Reading an antibody interface on a DUF4265 protein

A serine in a short loop between helices marks this site on the DUF4265 domain-containing protein, and much of the surface around it is hydrophobic. What should an antibody Fv offer such a patch? All structures and binding effects here are predictions, as none of these binders was made or assayed.

Target: MILYSLRGQYPQQLPDRIILSDGFTRTGGNYTPEEIADAGYFAVEVPDYDPLIYQLNWDGIEFSLELIPPPTPTPNWLEFSRLMLINPEFNQFYNQLFTVSPLVAGSLQVALTQVATLGQSESFALIWSLISPNIPPGYREQWVMYAQENHLPTDFIEILLS

Starting Fv: VH: EVQLVESGGGLVQPGGSLRLSCAASGFTLSRSMMHWVRQAPGKGLEWVGWIIAVLGLTDYADSVKGRFTISADTSKNTAYLQMNSLRAEDTAVYYCARFSFGPLPLDYWGQGTLVTVSS VL: DIQMTQSPSSLSASVGDRVTITCRASQDIYDNLAWYQQKPGKAPKLLIYSADTLESGVPSRFSGSGSGTDFTLTISSLQPEDFATYYCQQLHNDVSTFGQGTKVEIK

Structure prediction before any mutation:
Amino acid sequence: MILYSLRGQYPQQLPDRIILSDGFTRTGGNYTPEEIADAGYFAVEVPDYDPLIYQLNWDGIEFSLELIPPPTPTPNWLEFSRLMLINPEFNQFYNQLFTVSPLVAGSLQVALTQVATLGQSESFALIWSLISPNIPPGYREQWVMYAQENHLPTDFIEILLS
Amino acid sequence: EVQLVESGGGLVQPGGSLRLSCAASGFTLSRSMMHWVRQAPGKGLEWVGWIIAVLGLTDYADSVKGRFTISADTSKNTAYLQMNSLRAEDTAVYYCARFSFGPLPLDYWGQGTLVTVSS
Amino acid sequence: DIQMTQSPSSLSASVGDRVTITCRASQDIYDNLAWYQQKPGKAPKLLIYSADTLESGVPSRFSGSGSGTDFTLTISSLQPEDFATYYCQQLHNDVSTFGQGTKVEIK
Repeated sequence: MILYSLRGQYPQQLPDRIILSDGFTRTGGNYTPEEIADAGYFAVEVPDYDPLIYQLNWDGIEFSLELIPPPTPTPNWLEFSRLMLINPEFNQFYNQLFTVSPLVAGSLQVALTQVATLGQSESFALIWSLISPNIPPGYREQWVMYAQENHLPTDFIEILLS
Repeated sequence: EVQLVESGGGLVQPGGSLRLSCAASGFTLSRSMMHWVRQAPGKGLEWVGWIIAVLGLTDYADSVKGRFTISADTSKNTAYLQMNSLRAEDTAVYYCARFSFGPLPLDYWGQGTLVTVSS
Repeated sequence: DIQMTQSPSSLSASVGDRVTITCRASQDIYDNLAWYQQKPGKAPKLLIYSADTLESGVPSRFSGSGSGTDFTLTISSLQPEDFATYYCQQLHNDVSTFGQGTKVEIK
């Protein structure tokens, strides 16, 4: 399919009227190739493509095809946090931590609330670094799966694994 | 390997001040709760206090509260015990020890540094 | 304040004896109790944590039991290297307190 660019503008079908360099208007769509060029138009070929896979890009001279980017899933911090709060292994670990240190356990709760409501993980990373060496083997695999299923960022998943 | 090295002990007069250092290696101090424990000559162990550096939190035994201050410099991986208004009963070997959270106790100790408070 | 009362304050025993040391907390500390061994001129060494869990490298003749307020350290067959002072420590509720110690001497 052929479209026409006016001086590098996005290509369209030729309009029903064009203005020549001398200021005169031509109408009716019966233009000679010389009139089209004199008005500042150039012909552009539109490539065949699958619009489910590609999108068109215009650079001022020609079309090119770009892959449609895959959708980026939105992180669901709230659902991750909900799953942690009801997880039996996390609750067991939390209750044990609380008997040793209500201060650190309380700080972990605040950090999880910041993750859940704000998507902020800085406080969580600091608290996790204090407690993660004592997480029983096998406990954190489910927590990592919760994070993965809810599309949390890779750097947060790395905190959980640390 | 985990090591803790205390330094800064010595002889000081009553009412004086002294600062002890606990240099940590083989682990990151901010990932641990650090304790100070003392032992008077021929006596038992007495907890002095702890610091959780990442939270900016400290606590102290009643016998030293208001006179001693625990701090940390995480860039030097070092904890400190500032001792003010020293008394003869503060004469002891001072240990620093690491606590890893969970039910884990003080798993690594330094060799200790002697503080003598005498006229 | 949680007070830890350790008993006996000292005991004399022979190699091969079964030795029992007790520690009582003034309130429920669950299983947040550790046992340490200290030899003269040395820093304490961790033996048992969480009341009954043996630290890595500690001989199996050492065992711990108890929960709540009453705790016991047992040495099933005393060896020459076990003559030392033993301390309990609680780590409940962000507070740390040591027992007074039990000196185990050769008879």

Numbering runs sequentially along each chain. Binder residues carry HC or LC, for heavy or light chain, and unprefixed residues are the target's. Initially, LC D94 hydrogen-bonds to that serine, S101, while the HC loops cover L103, V104, L126, I127 and L130. Each mutant is built on and compared with the current lead, at first the starting Fv.

HC F99 rests on V100, and HC P103 grazes Q96. What comes of HC F99→I with HC P103→E? The mutant ranks far worse and has no reliable pose. Losing an aromatic contact or loosening the loop could be responsible.

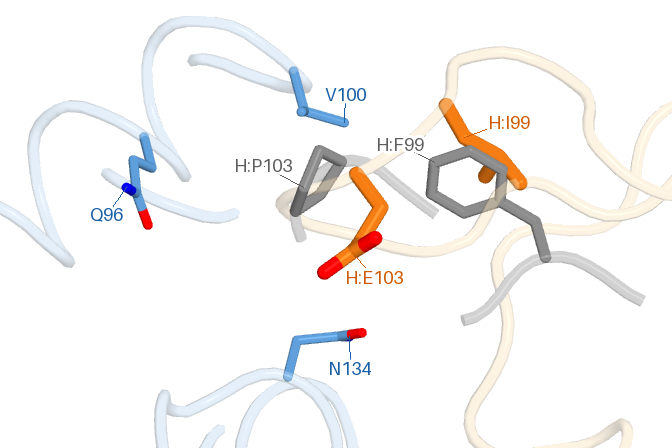
HC F99→I and HC P103→E near Q96, V100 and N134, with old side chains gray, new ones orange and target residues blue. In every panel, a dashed line is a polar contact in that particular model; the text goes by what most predictions agree on, which may be fewer bonds.

HC R31 hydrogen-bonds to S129 and S132, HC S32 brushes L130, and HC L57 lies against L103. How do HC R31→A, HC S32→V and HC L57→N fare? A much weaker binder is expected. Its placement is uncertain, perhaps because polar and hydrophobic contacts are surrendered together.

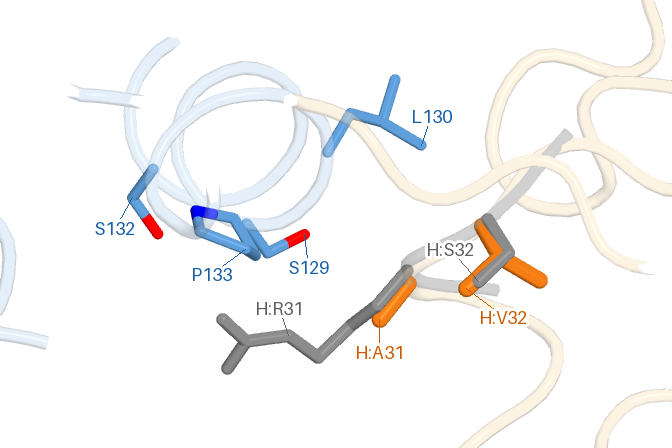
HC R31→A and HC S32→V near S129, L130 and S132, overlaid on the earlier pose.

What about HC L104→T with LC N93→I? The leucine skims N134, while the asparagine meets P102 and bonds backbone to backbone with T99 and V100. By the score, this mutant is far inferior. No dependable pose emerges; a branched side chain may distort the LC loop.

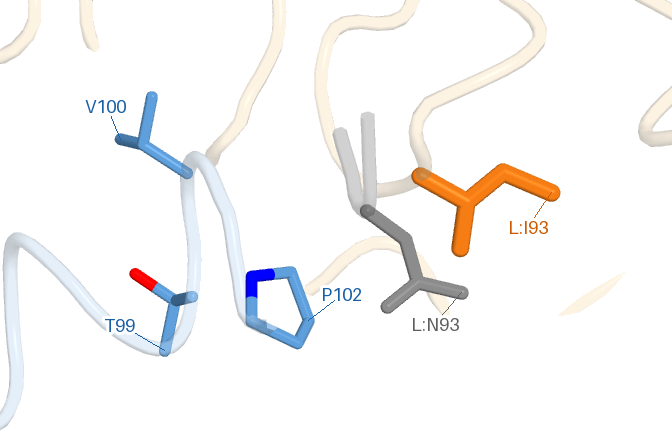
LC N93→I beside T99, V100 and P102.

HC V54 touches L126 and L130, and HC S100 just reaches N134. Do HC V54→W and HC S100→L help, alongside LC N93→K next to P102? They rank far worse. The pose is unresolved, so crowding by tryptophan is only a guess.

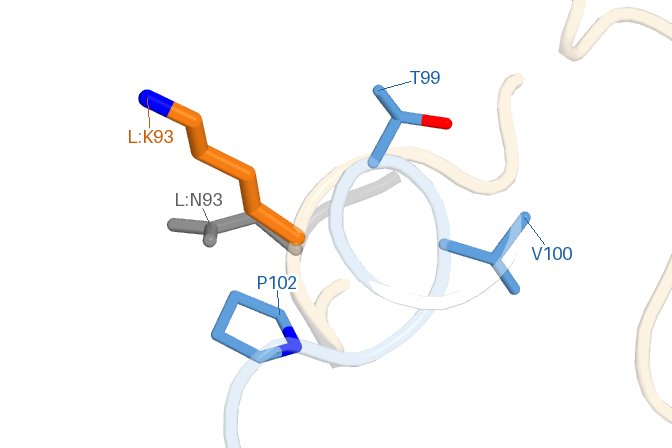
LC N93→K beside T99, V100 and P102.

HC I52 sits on L130, HC L104 near N134, and LC Y30 on T99. What follows from HC I52→D, HC L104→I and LC Y30→K? Predicted binding is much weaker, without a trustworthy pose. Burying aspartate's charge against leucine is a plausible cost.

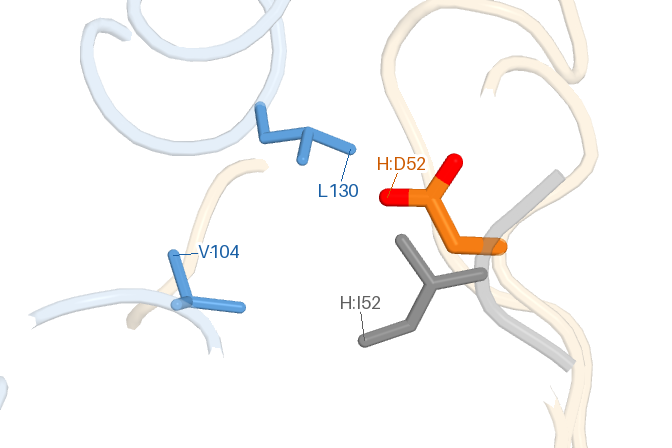
HC I52→D near V104 and L130, overlaid on the earlier pose.

HC F101 nestles among L97, S101, V104, L130 and I131, and LC N32 hydrogen-bonds to T99. Where does HC F101→L with LC N32→Y land? It ranks worse. Leucine retains V104, L130 and a backbone bond to N134. Tyrosine leans on T99 and V100, but neither it nor LC H92 now hydrogen-bonds to T99. Either edit could be the cause.

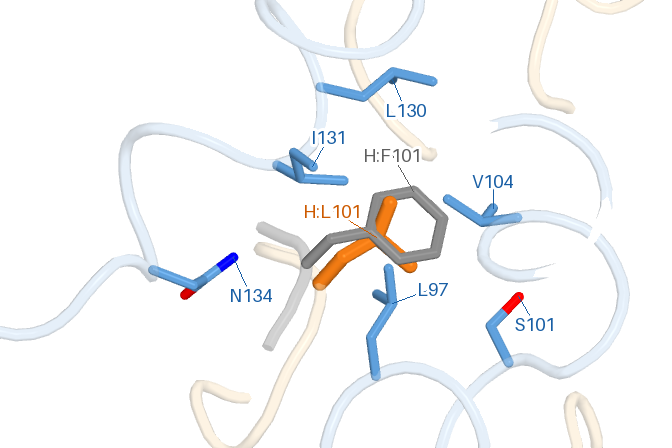
HC F101→L among L97, S101, V104, L130, I131 and N134.

HC S32 and HC G102 make only glancing contact with L130 and N134, respectively. What happens with HC S32→V and HC G102→I? The mutant ranks about the same and is not kept. Valine still skims L130, while isoleucine reaches Q96, L97 and V100 and bonds to N134 through its backbone. Why this brings no gain is unclear.

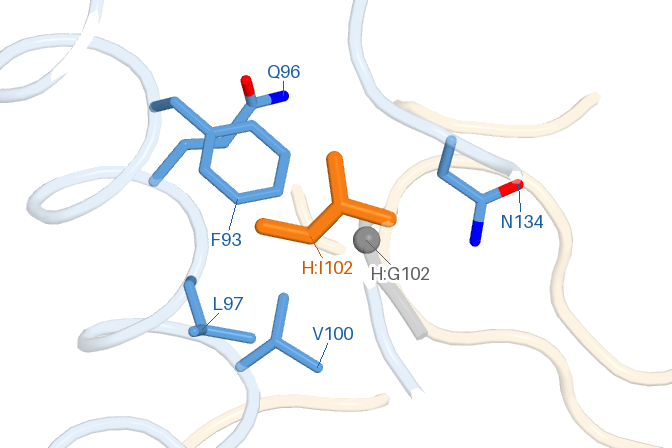
HC G102→I near Q96, L97, V100 and N134.

How about HC R31→M at the bonds to S129 and S132, HC S100→Y at the edge of N134, and LC N93→L beside P102? This combination is far inferior by the score and cannot be placed reliably. Methionine cannot reproduce arginine's hydrogen bonds, though the other edits may matter as much.

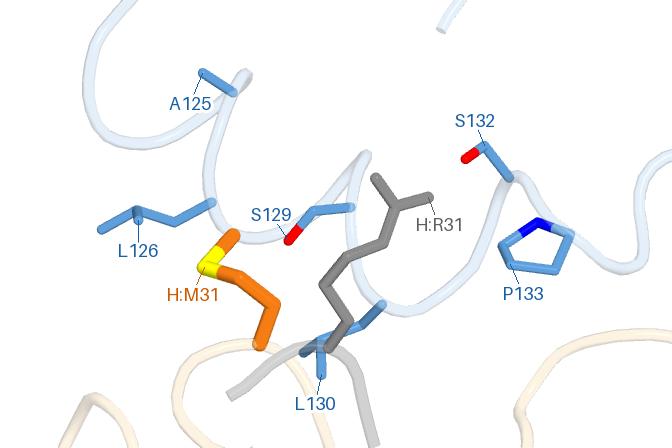
HC R31→M near L126, S129 and S132, overlaid on the earlier pose.

What if HC P103→E, bordering Q96, accompanies LC N93→G, where asparagine meets T99, V100 and P102? The expected result is a weaker binder. Glutamate still grazes Q96, glycine keeps the backbone bonds but loses P102, and HC V54 leaves L130. Both edits may make their loops too flexible.

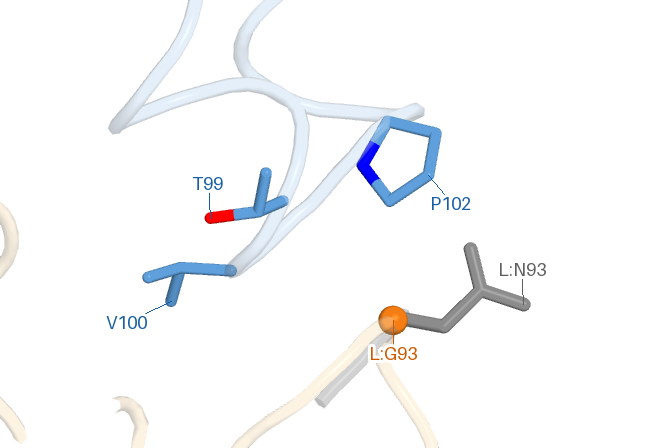
LC N93→G beside T99, V100 and P102.

HC L55 presses on I127, and LC N93 on P102. How does the site take HC L55→I with LC N93→H? The pair ranks far worse, with no settled pose. Every bulkier replacement of LC N93 has accompanied this result, which suggests limited room, although none came alone.

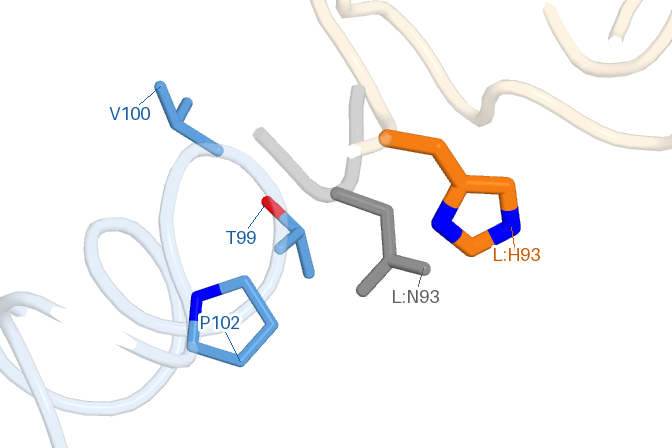
LC N93→H near T99, V100 and P102, overlaid on the earlier pose.

HC R31 bonds to S129 and S132, HC F101 lies between V104 and L130, and HC G102 brushes N134. What do HC R31→Y, HC F101→Y and HC G102→Y achieve? The mutant is inferior by the score. HC Y31 finds L126, HC Y101 trades L97, S101 and V104 for P133 and N134, and HC Y102 covers F93, Q96, L97 and V100, adding hydrogen bonds. The gains apparently fail to repay the losses.

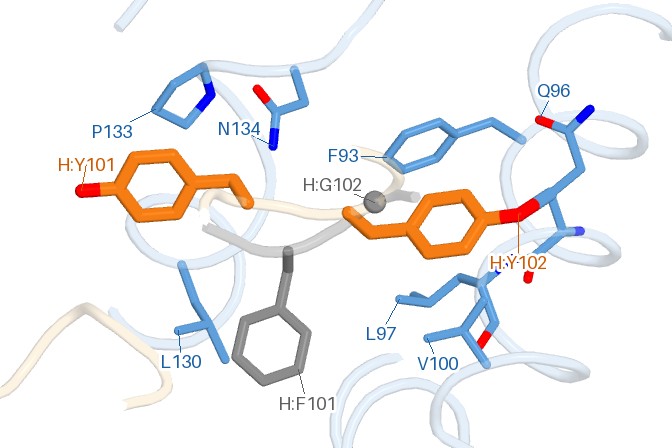
HC F101→Y and HC G102→Y near F93, Q96, L97, L130 and N134.

HC V54 and HC L55 together cover L126, I127 and L130. Do HC V54→L and HC L55→W suit that helix? Binding is expected to be much weaker, and no credible pose remains. Both positions stay hydrophobic, so size or shape is the likelier problem.

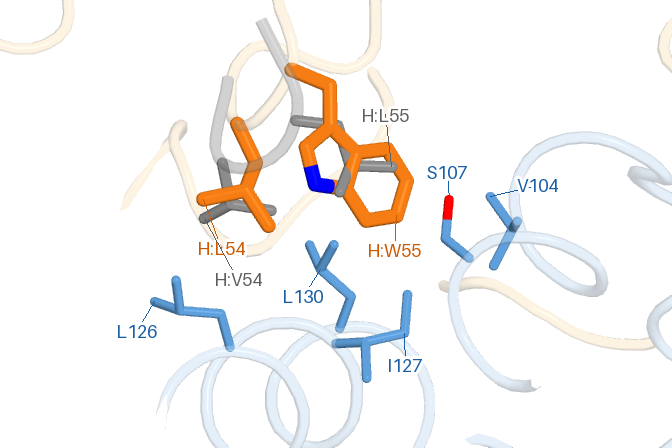
HC V54→L and HC L55→W near S107, L126, I127 and L130.

What of HC F101→I, in the hollow around V104, with LC Y30→A, whose ring rests on T99? This mutant ranks worse. Isoleucine holds V104, L130 and the N134 bond but gives up L97, S101 and I131, while alanine has no lasting contact. Isoleucine's shape or the missing tyrosine may explain it.

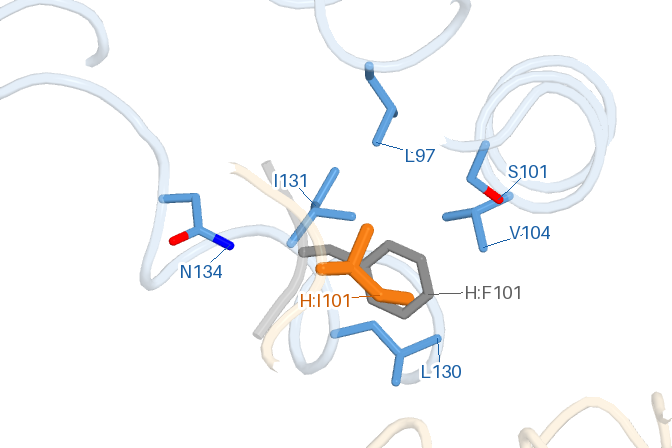
HC F101→I among L97, S101, V104, L130, I131 and N134.

HC T58 has no steady partner, LC L91 grazes V100, and LC H92 touches and hydrogen-bonds to T99. Where do HC T58→I, LC L91→F and LC H92→M take the design? It ranks better and becomes the current lead, carrying all three edits forward. Phenylalanine settles on V100, methionine rests on T99, isoleucine brushes L103, and HC L57 gains V104. Better hydrophobic fit may outweigh the losses: the T99 bonds from LC H92 and LC N32, HC R31's packing against S129, and HC V54's against L130.

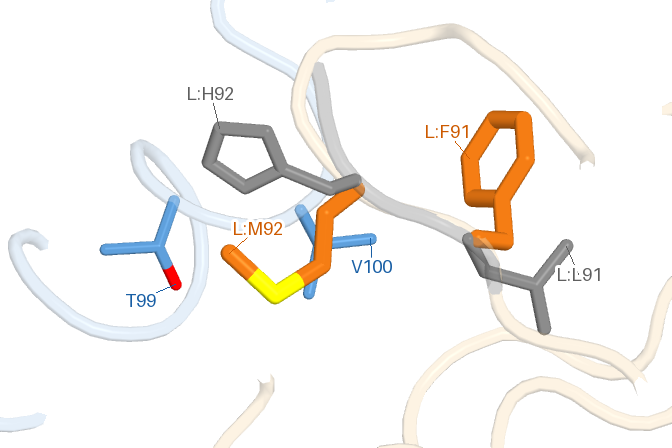
LC L91→F and LC H92→M beside T99 and V100.

Here HC L104 lacks a stable contact, and LC N93 still bonds to T99 and V100. How do HC L104→I and LC N93→G compare? They are inferior by the score. Isoleucine skims N134 and the backbone bonds persist, but HC L57 loses V104. Glycine's flexibility is again a suspect.

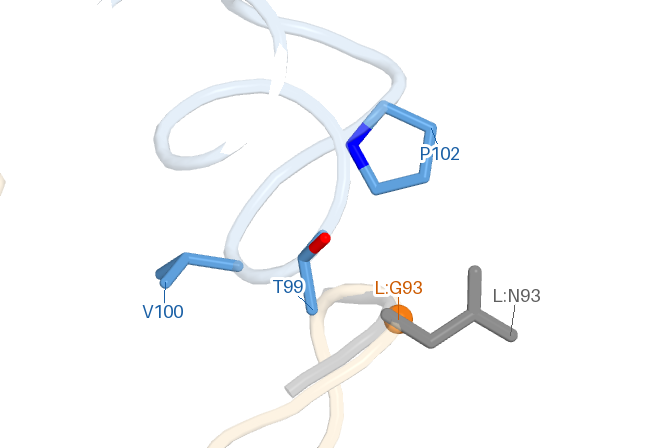
LC N93→G with T99, V100 and P102.

What happens when HC L55→Y, over I127, joins HC L104→R, at a position without a steady partner? The mutant ranks far worse. Tyrosine spans I127 and L130, arginine grazes N134 and HC R31 again lies against S129, but HC L57 leaves L103 and V104. The larger ring may lever its loop away.

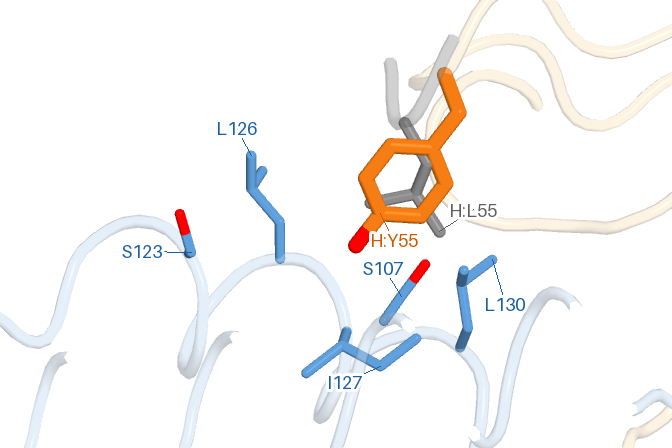
HC L55→Y near S107, S123, L126, I127 and L130.

HC F101 now contacts L97, S101, V104 and L130, while HC P105 has no regular target contact. What does HC F101→L do alongside HC P105→A? A stronger binder is predicted, and both edits enter the current lead. Leucine keeps just V104 and the N134 bond, while HC L55 gains L130 and HC D59 gains L103. Perhaps the loops settle more comfortably. The same leucine ranked worse with LC N32→Y in the starting Fv, so its company appears to matter.

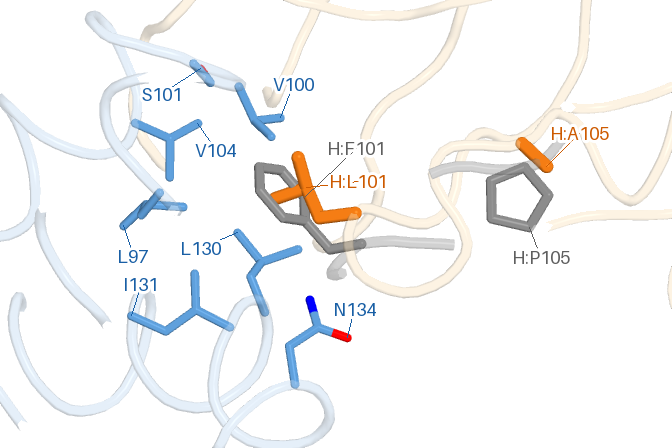
HC F101→L and HC P105→A with V100, V104, L130 and N134.

The best design overall combines HC T58→I, HC F101→L, HC P105→A, LC L91→F and LC H92→M. It ranks far better than the start, and its interface is predicted with confidence.

Final Fv: VH: EVQLVESGGGLVQPGGSLRLSCAASGFTLSRSMMHWVRQAPGKGLEWVGWIIAVLGLIDYADSVKGRFTISADTSKNTAYLQMNSLRAEDTAVYYCARFSLGPLALDYWGQGTLVTVSS VL: DIQMTQSPSSLSASVGDRVTITCRASQDIYDNLAWYQQKPGKAPKLLIYSADTLESGVPSRFSGSGSGTDFTLTISSLQPEDFATYYCQQFMNDVSTFGQGTKVEIK

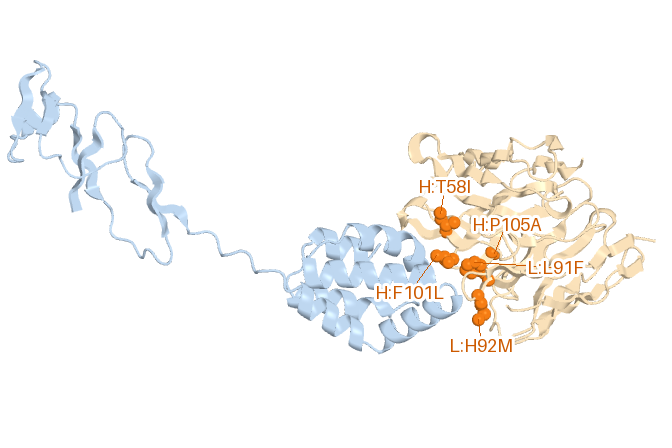
The whole final complex, with the target pale blue, the binder pale orange and changed side chains as orange spheres.

So what does this target want? Around its serine loop, the predictions favor hydrogen bonding: LC N93 pairs with the backbone of T99 and V100, and LC D94 bonds to V100, S101 and L103. On the helices they favor fitted hydrophobic side chains, with LC F91 and HC L104 on V100, HC W50 and HC L57 on L103, and the aliphatic HC I52, HC V54 and HC L55 along L126, I127 and L130. HC L101 covers V104, and its backbone joins that of HC G102 in holding N134.

Because edits always came in groups, the cautions are tentative. The predictions argue against replacing LC N93 or HC R31, putting large aromatics at HC 54 or HC 55, and placing a charge at HC 52. They also suggest that added contacts alone do not make a design better.